The target is an acylphosphatase from Desulfobulbales: MSAQRMRALVHGQVQGVFFREHTRRQAHALDLRGWVRNRPDGTVETVFEGTPQSVSRMSSWLWLGSPMARVLRVETNEEVIGDLLPSGFEIRF

The starting nanobody, numbered sequentially along its chain, is: QVQLQESGGGLVQAGGSLRLSCAASGNTSGLNLMGWYRQAPGKEREFVAAIDRDGYPIYADSVKGRFTISRDNAKNTVYLQMNSLKPEDTAVYYCASLNRNYWGQGTQVTVSS

This is the structural model for those sequences.
């Protein structure tokens, strides 16, 4: 089984709009592990790992985001899988 | 180095339909996530729909069930079928390659009540 890990930074009106909770819901639906957090600079950062198809689907979904979000840009970078992520998907503070 | 050209906009009565097209030309290799944003006068632009290279679509909640995005990779063209149009759908619609940050010039859609 191959896995892919992606890190994304989401720019726009993306904090205070339940973005992290919706990201967790989406990750569970896609069987992704990882985490999502708000950054002090106003962006949302997320790391997600799973099949290449699920990673691609999450990367695409981030352009939509939560219902009240206004996503202007999503930056993605593939990461080398090293340290284990938690078995689920967490909201980090 | 990539040009995106929208077409198919116009004036339509509420409840009507329009089909937008977005043709990509130039160096189209590497185009993946393609989509549509819209901007009404005095408002921020908003996401409408996107479709990846494999044909997997994503829709904003406000258009889900009414709009259908599709693509023809051989023609490098993305389509947005807009049904059950409402006055709130009035905007300039922009085609974009989201993963490469290319944007079209926009096409006006006006829905009269």
């Amino acid at each position: 089984m191959s896995a892919q890990r992606m890190r994304a930074l989401v720019h726009g009106q993306v904090q205070g709009v339940f973005f992290r909770e919706h990201t967790r819901r989406q990750a569970h639906a896609l069987d992704l592990r990882g985490w999502v957090r708000n950054r002090p600079d106003g962006t949302v950062e997320t790391v997600f790992e799973g099949t290449p198809q699920s990673v691609s689907r999450m990367s695409s979904w981030l352009w939509l985001g939560s219902p009240m979000a206004r996503v202007l840009r999503v930056e993605t970078n593939e990461e080398v899988i090293g340290d284990l992520l938690p078995s689920g998907f967490e909201i980090r503070f | 180095q990539v040009q995106l050209q929208e077409s198919g906009g116009g004036l339509v009565q509420a409840g009507g339909s329009l089909r937008l097209s977005c043709a990509a030309s130039g160096n189209t290799s590497g185009l993946n996530l393609m989509g549509w944003y819209r901007q009404a006068p005095g408002k921020e632009r908003e996401f409408v729909a996107a479709i990846d290279r494999d044909g997997y679509p994503i829709y904003a909640d406000s258009v889900k069930g009414r709009f259908t995005i599709s693509r023809d990779n051989a023609k490098n063209t993305v389509y947005l079928q807009m049904n059950s149009l409402k006055p709130e759908d009035t905007a300039v619609y922009y085609c974009a390659s989201l993963n490469r940050n290319y944007w079209g010039q926009g096409t006006q859609v006006t829905v009269s009540s």

All structures and changes in binding described here are computed predictions, not measurements.

What happens if the binder's Leu98, which rests against the target's Trp63 from CDR3, is mutated to Lys? The change is predicted to impair binding. The binder shifts, and Lys98 only grazes Trp63 and Val71. Binder Asn99 reaches Trp63, but Leu33 and Phe47 leave it. A charged side chain probably suits this hydrophobic spot poorly.

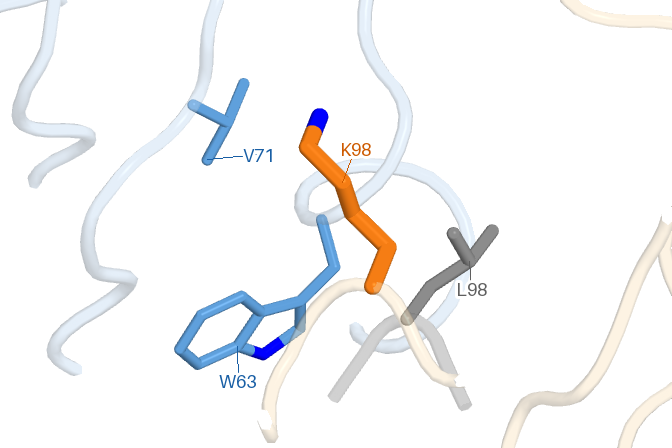
Leu98 to Lys near target Trp63 and Val71, with the old side chain gray, the new one orange and target residues blue. Only one of the repeated predictions is pictured each time, with dashes for its possible hydrogen bonds; the text goes by what most predictions agree on, which may be fewer bonds.

How does the starting binder take Leu33 to Ala, Tyr56 to Phe and Ile58 to Val together? In CDR1, Leu33 touches target Ser60 and Trp63; in CDR2, Tyr56 lies against Arg57, and Ile58 against Ser60, Trp61 and Leu64. The calculation strongly disfavors this candidate and finds no reliable binding arrangement. Trimming three contacting side chains may remove too much, though none can be blamed individually.

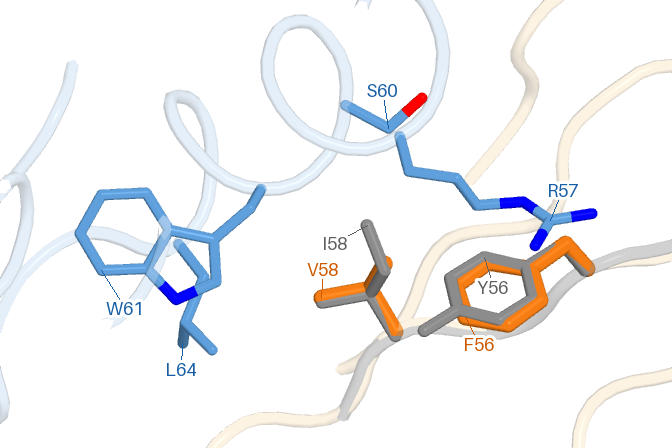
Ile58 to Val and Tyr56 to Phe near target Arg57, Ser60, Trp61 and Leu64.

Would Tyr56 to Gln alone work beside the target's Arg57, where the ring now sits? It is predicted to be highly deleterious, and the binder's placement becomes uncertain. An aromatic face can support arginine's flat, charged end, which glutamine probably does less well.

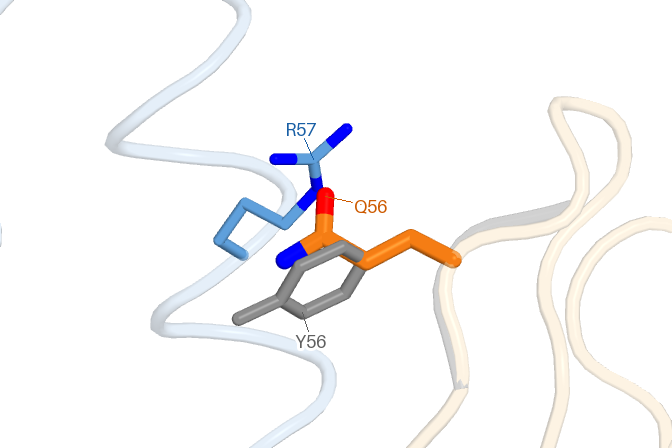
Tyr56 to Gln beside target Arg57.

What about Asp52 to Trp, at the CDR2 position that forms a salt bridge with target Arg57? This is predicted to destabilize the complex greatly, leaving no dependable model of it. Tryptophan gives up the charge pairing and may also be too bulky here.

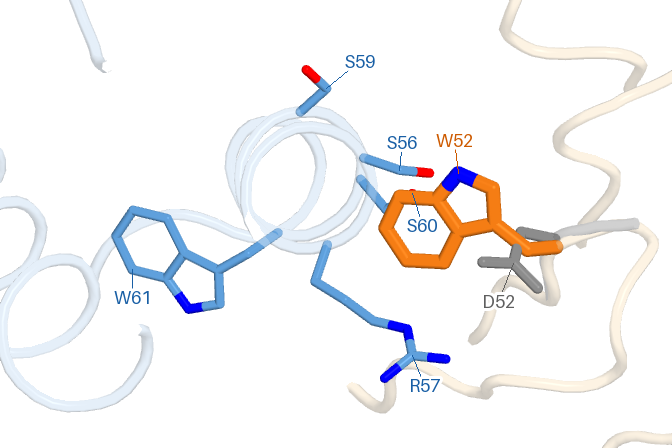
Asp52 to Trp near target Ser56, Arg57, Ser59, Ser60 and Trp61.

Is there room for Ile58 to Tyr, where the isoleucine meets target Ser60, Trp61 and Leu64? The mutation is predicted to improve binding, making this the best design so far. Tyr58 covers Trp61 and Leu64, and the binder shifts so that Leu33 and Leu98 reach Leu64 and Asn99 meets Trp63. Its framework loses Tyr37's hydrogen bond to the target's Val71 backbone and Glu44's salt bridge with Arg70. Better coverage of the hydrophobic helix face plausibly outweighs those losses.

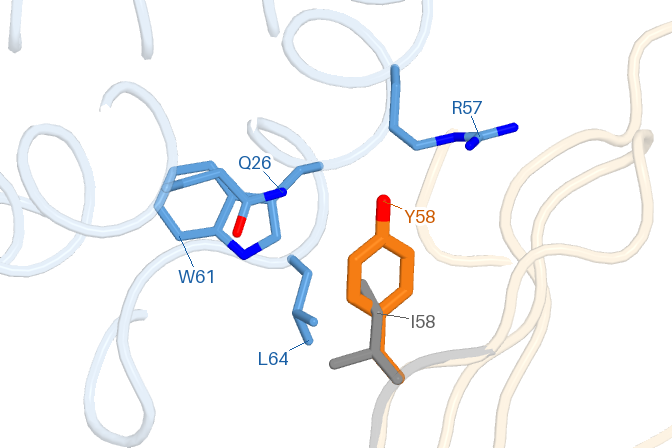
Ile58 to Tyr near target Gln26, Arg57, Trp61 and Leu64.

Could the new Tyr58, lying on target Trp61 and Leu64, be changed to Thr? Binding is predicted to suffer severely, and no convincing docked structure emerges. Threonine is likely too small and polar to cover these residues.

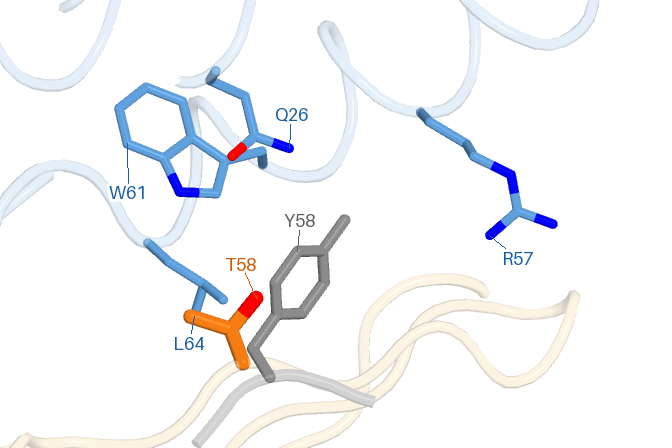
Tyr58 to Thr near target Gln26, Arg57, Trp61 and Leu64.

With Tyr58 kept, how does Leu98 to Glu fare, given that the leucine now touches target Leu64? The calculation disfavors it. Glu98 makes no lasting contact, and although binder Asp61 gains a salt bridge with target Arg25, Asp52 loses its own with Arg57. Neither sign of charge seems suited to position 98.

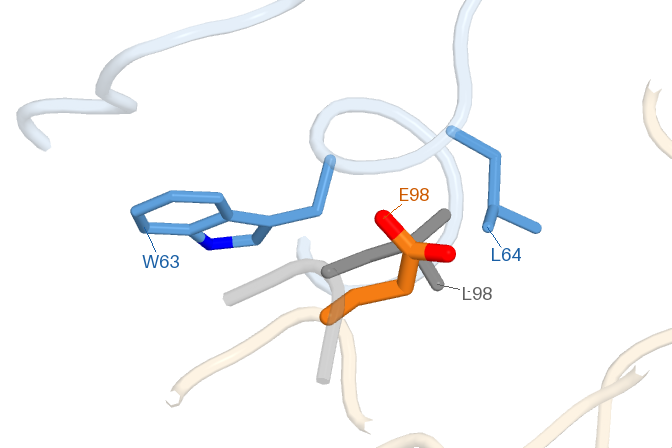
Leu98 to Glu near target Trp63 and Leu64.

Does Leu33 to Ile matter, when it merely rearranges a side chain touching target Trp63 and Leu64? It is predicted to stabilize the complex, and Ile33 joins Tyr58 in the best design so far. Ile33 keeps only the Trp63 contact, so the contacts do not explain the gain.

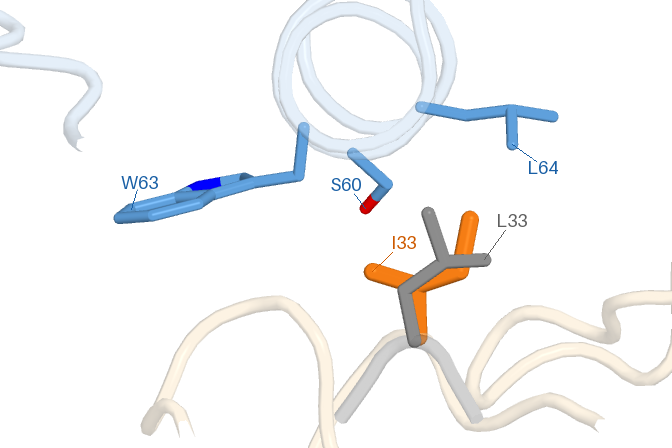
Leu33 to Ile near target Ser60, Trp63 and Leu64.

What follows from Asn99 to Glu, at a CDR3 position resting on target Trp63? The candidate is predicted to bind less well. Glu99 keeps that contact and adds a hydrogen bond to Trp63, while binder Ile33 trades Trp63 for Leu64. The new bond may not repay the cost of partly shielding a charge from water.

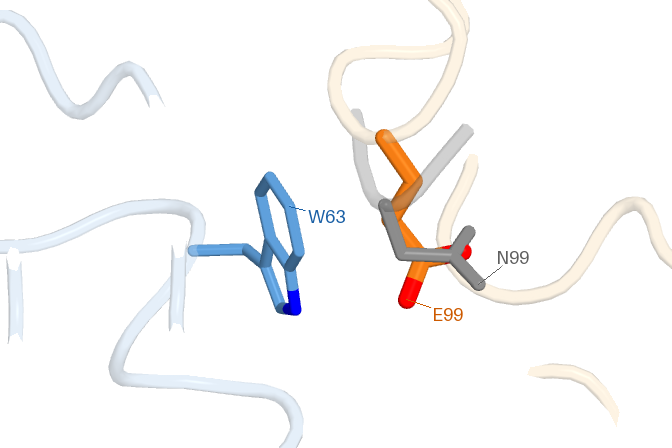
Asn99 to Glu beside target Trp63.

And Leu98 to Ile, now that the leucine spans target Trp63 and Leu64? This mutation is predicted to be deleterious. Ile98 holds only Leu64, which binder Ile33 and Ala50 also come to touch. Branching closer to the backbone may keep it from Trp63 in this setting.

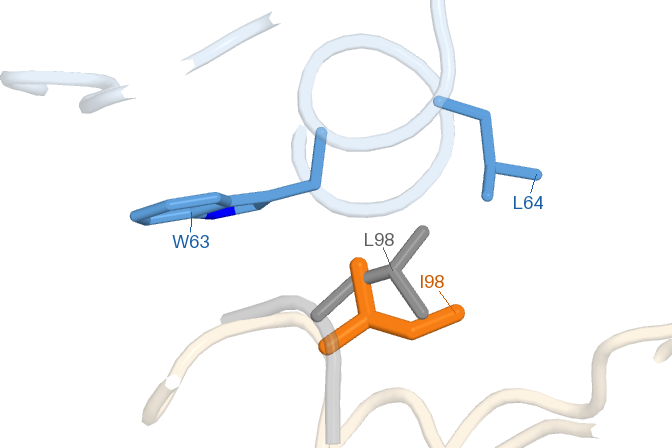
Leu98 to Ile near target Trp63 and Leu64.

Does Gly30 to Asn have an effect, at a CDR1 position with no persistent target contact? It is predicted to be neutral, so Gly30 stays. Asn30 does not engage the target either, which probably explains the indifference.

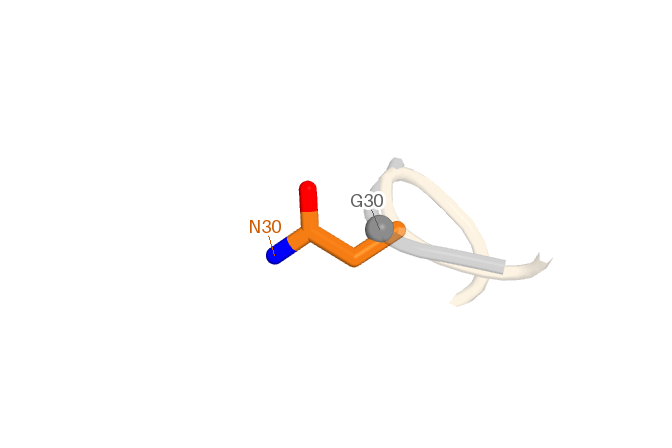
Gly30 to Asn, with no target residue close enough to be drawn.

With Ile33 in place, what does Tyr58 to Ile do where the ring covers target Trp61 and Leu64? The reversal is predicted to impair binding. Ile58 touches both and also Ser60, but the binder shifts, losing the Asp52 salt bridge, Leu98's contact with Leu64 and a hydrogen bond from Asn32 to target Ser60. In this background, the ring apparently helps position its neighbors.

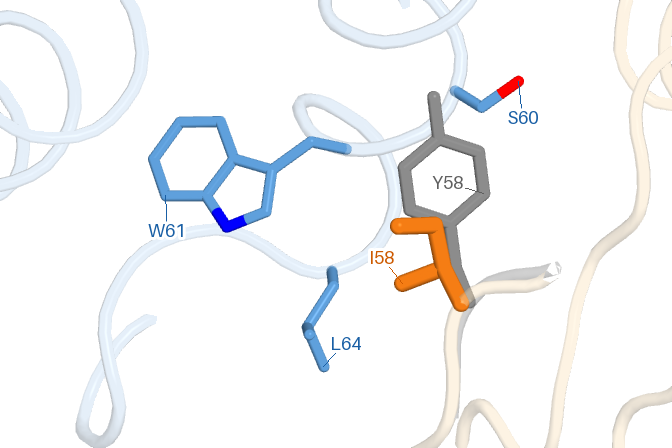
Tyr58 to Ile near target Ser60, Trp61 and Leu64.

How does Tyr58 to Leu compare on that same Trp61 and Leu64 surface? It is disfavored by the calculation relative to tyrosine. Leu58 keeps both contacts, yet the binder again moves, separating Asn32 from target Ser60 and Leu98 from Leu64. Touching the same residues seems insufficient to preserve the overall fit.

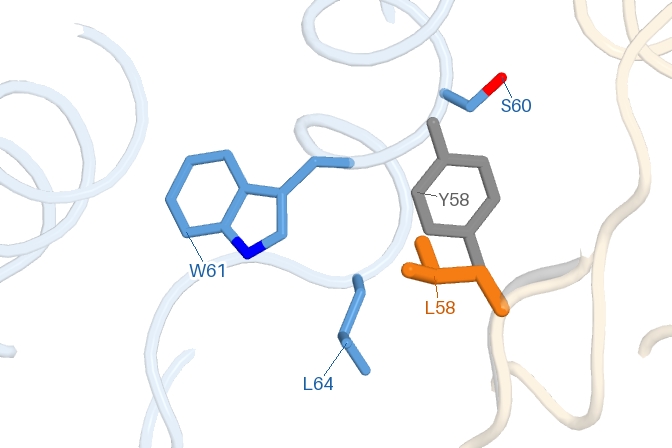
Tyr58 to Leu near target Ser60, Trp61 and Leu64.

What if Asp52 to Ile, Tyr58 to Ile and Leu98 to Ile come together? Asp52 pairs with target Arg57, Tyr58 covers Trp61 and Leu64, and Leu98 touches Trp63 and Leu64. The combination is predicted to improve binding greatly and, with Ile33 retained, becomes the best design so far. Ile52 lies against Arg57 and Ser60, while Ile58 and Ile98 keep their predecessors' partners. Binder Asp54 now meets Arg57, and Tyr56 gains contact with Leu30 and a hydrogen bond to Gln26. Arginine's stalk can accept nonpolar packing, so CDR2 may be seated better. Two of these mutations were disfavored singly, but Asp52 to Ile is untested alone, so the credit belongs to the set.

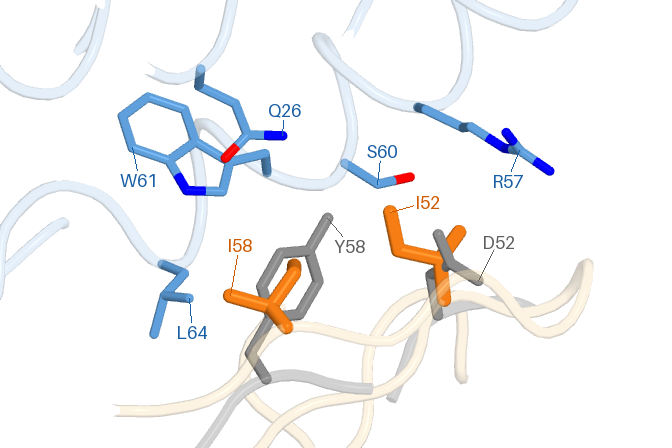
Tyr58 to Ile and Asp52 to Ile near target Gln26, Arg57, Ser60, Trp61 and Leu64.

How does this design respond to Tyr56 to Ser, where the tyrosine bonds to target Gln26 and rests on Leu30 and Arg57? A large destabilization is predicted, with no trustworthy placement of the binder. Serine retains a hydroxyl but lacks the ring and its reach; as with glutamine, that loss is the likely cause.

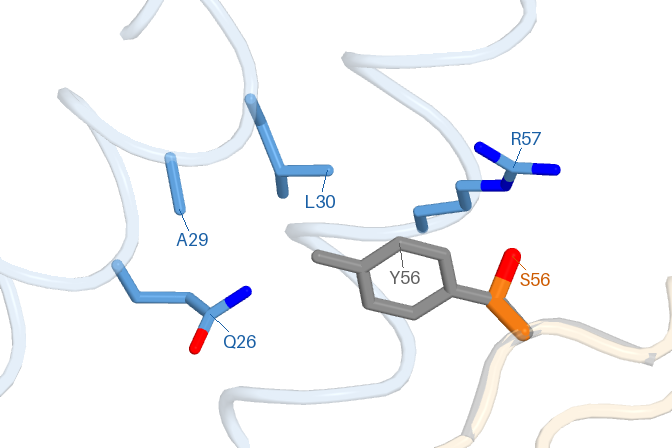
Tyr56 to Ser near target Gln26, Ala29, Leu30 and Arg57.

Finally, what of Ile33 to Leu, Ile52 to Leu and Ile98 to Leu together? Ile33 only brushes target Ser60, Trp61, Trp63 and Leu64, Ile52 touches Arg57 and Ser60, and Ile98 spans Trp63 and Leu64. The candidate is predicted to be strongly deleterious. Leu33 settles on Trp63 and Leu64, and Leu52 keeps the same partners, but Leu98 loses Trp63 and binder Asp54 no longer packs against Arg57. Side-chain shape probably matters, though the three effects cannot be separated.

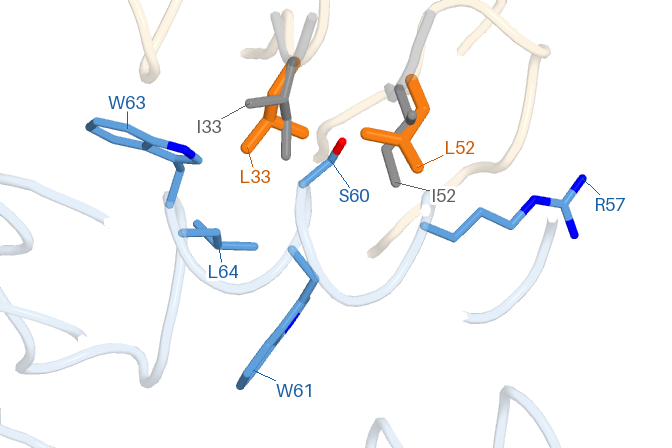
Ile33 to Leu and Ile52 to Leu near target Arg57, Ser60, Trp61, Trp63 and Leu64.

The best design overall carries Leu33 to Ile, Asp52 to Ile and Leu98 to Ile, with position 58 back at isoleucine, and is predicted to bind far better than the start: QVQLQESGGGLVQAGGSLRLSCAASGNTSGLNIMGWYRQAPGKEREFVAAIIRDGYPIYADSVKGRFTISRDNAKNTVYLQMNSLKPEDTAVYYCASINRNYWGQGTQVTVSS

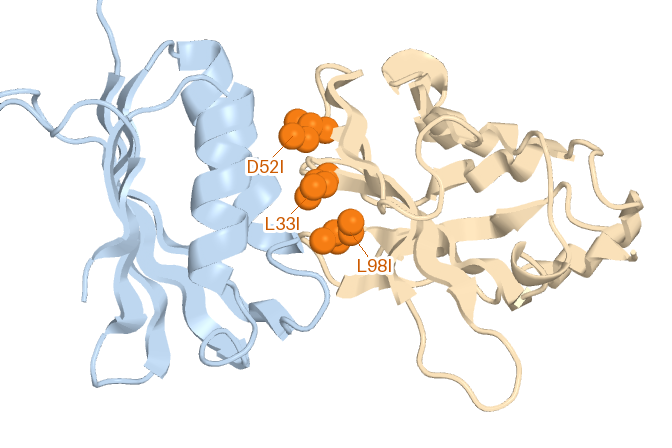
The final complex, with the target pale blue, the binder pale orange and side chains that differ from the start as orange spheres.

The predictions favor a binder that covers the target's helical patch of Trp61, Trp63 and Leu64 with hydrophobic side chains, here Phe47, Ile58 and Ile98, with uncharged Asn99 alongside Trp63. Around target Arg57 they favor Ile52 for packing, Asp54 for a salt bridge and Tyr56 for a ring that also reaches Leu30 and a hydroxyl suited to Gln26. Isoleucine is favored at binder position 33, while the preferences at 58 and 98 depend on their neighbors: Tyr and Leu beside Asp52, but Ile at both in the combination with Ile52. The calculations argue against charges at 98, glutamate at 99, tryptophan at 52, small or nonaromatic polar residues at 56 and 58, and treating leucine and isoleucine as interchangeable.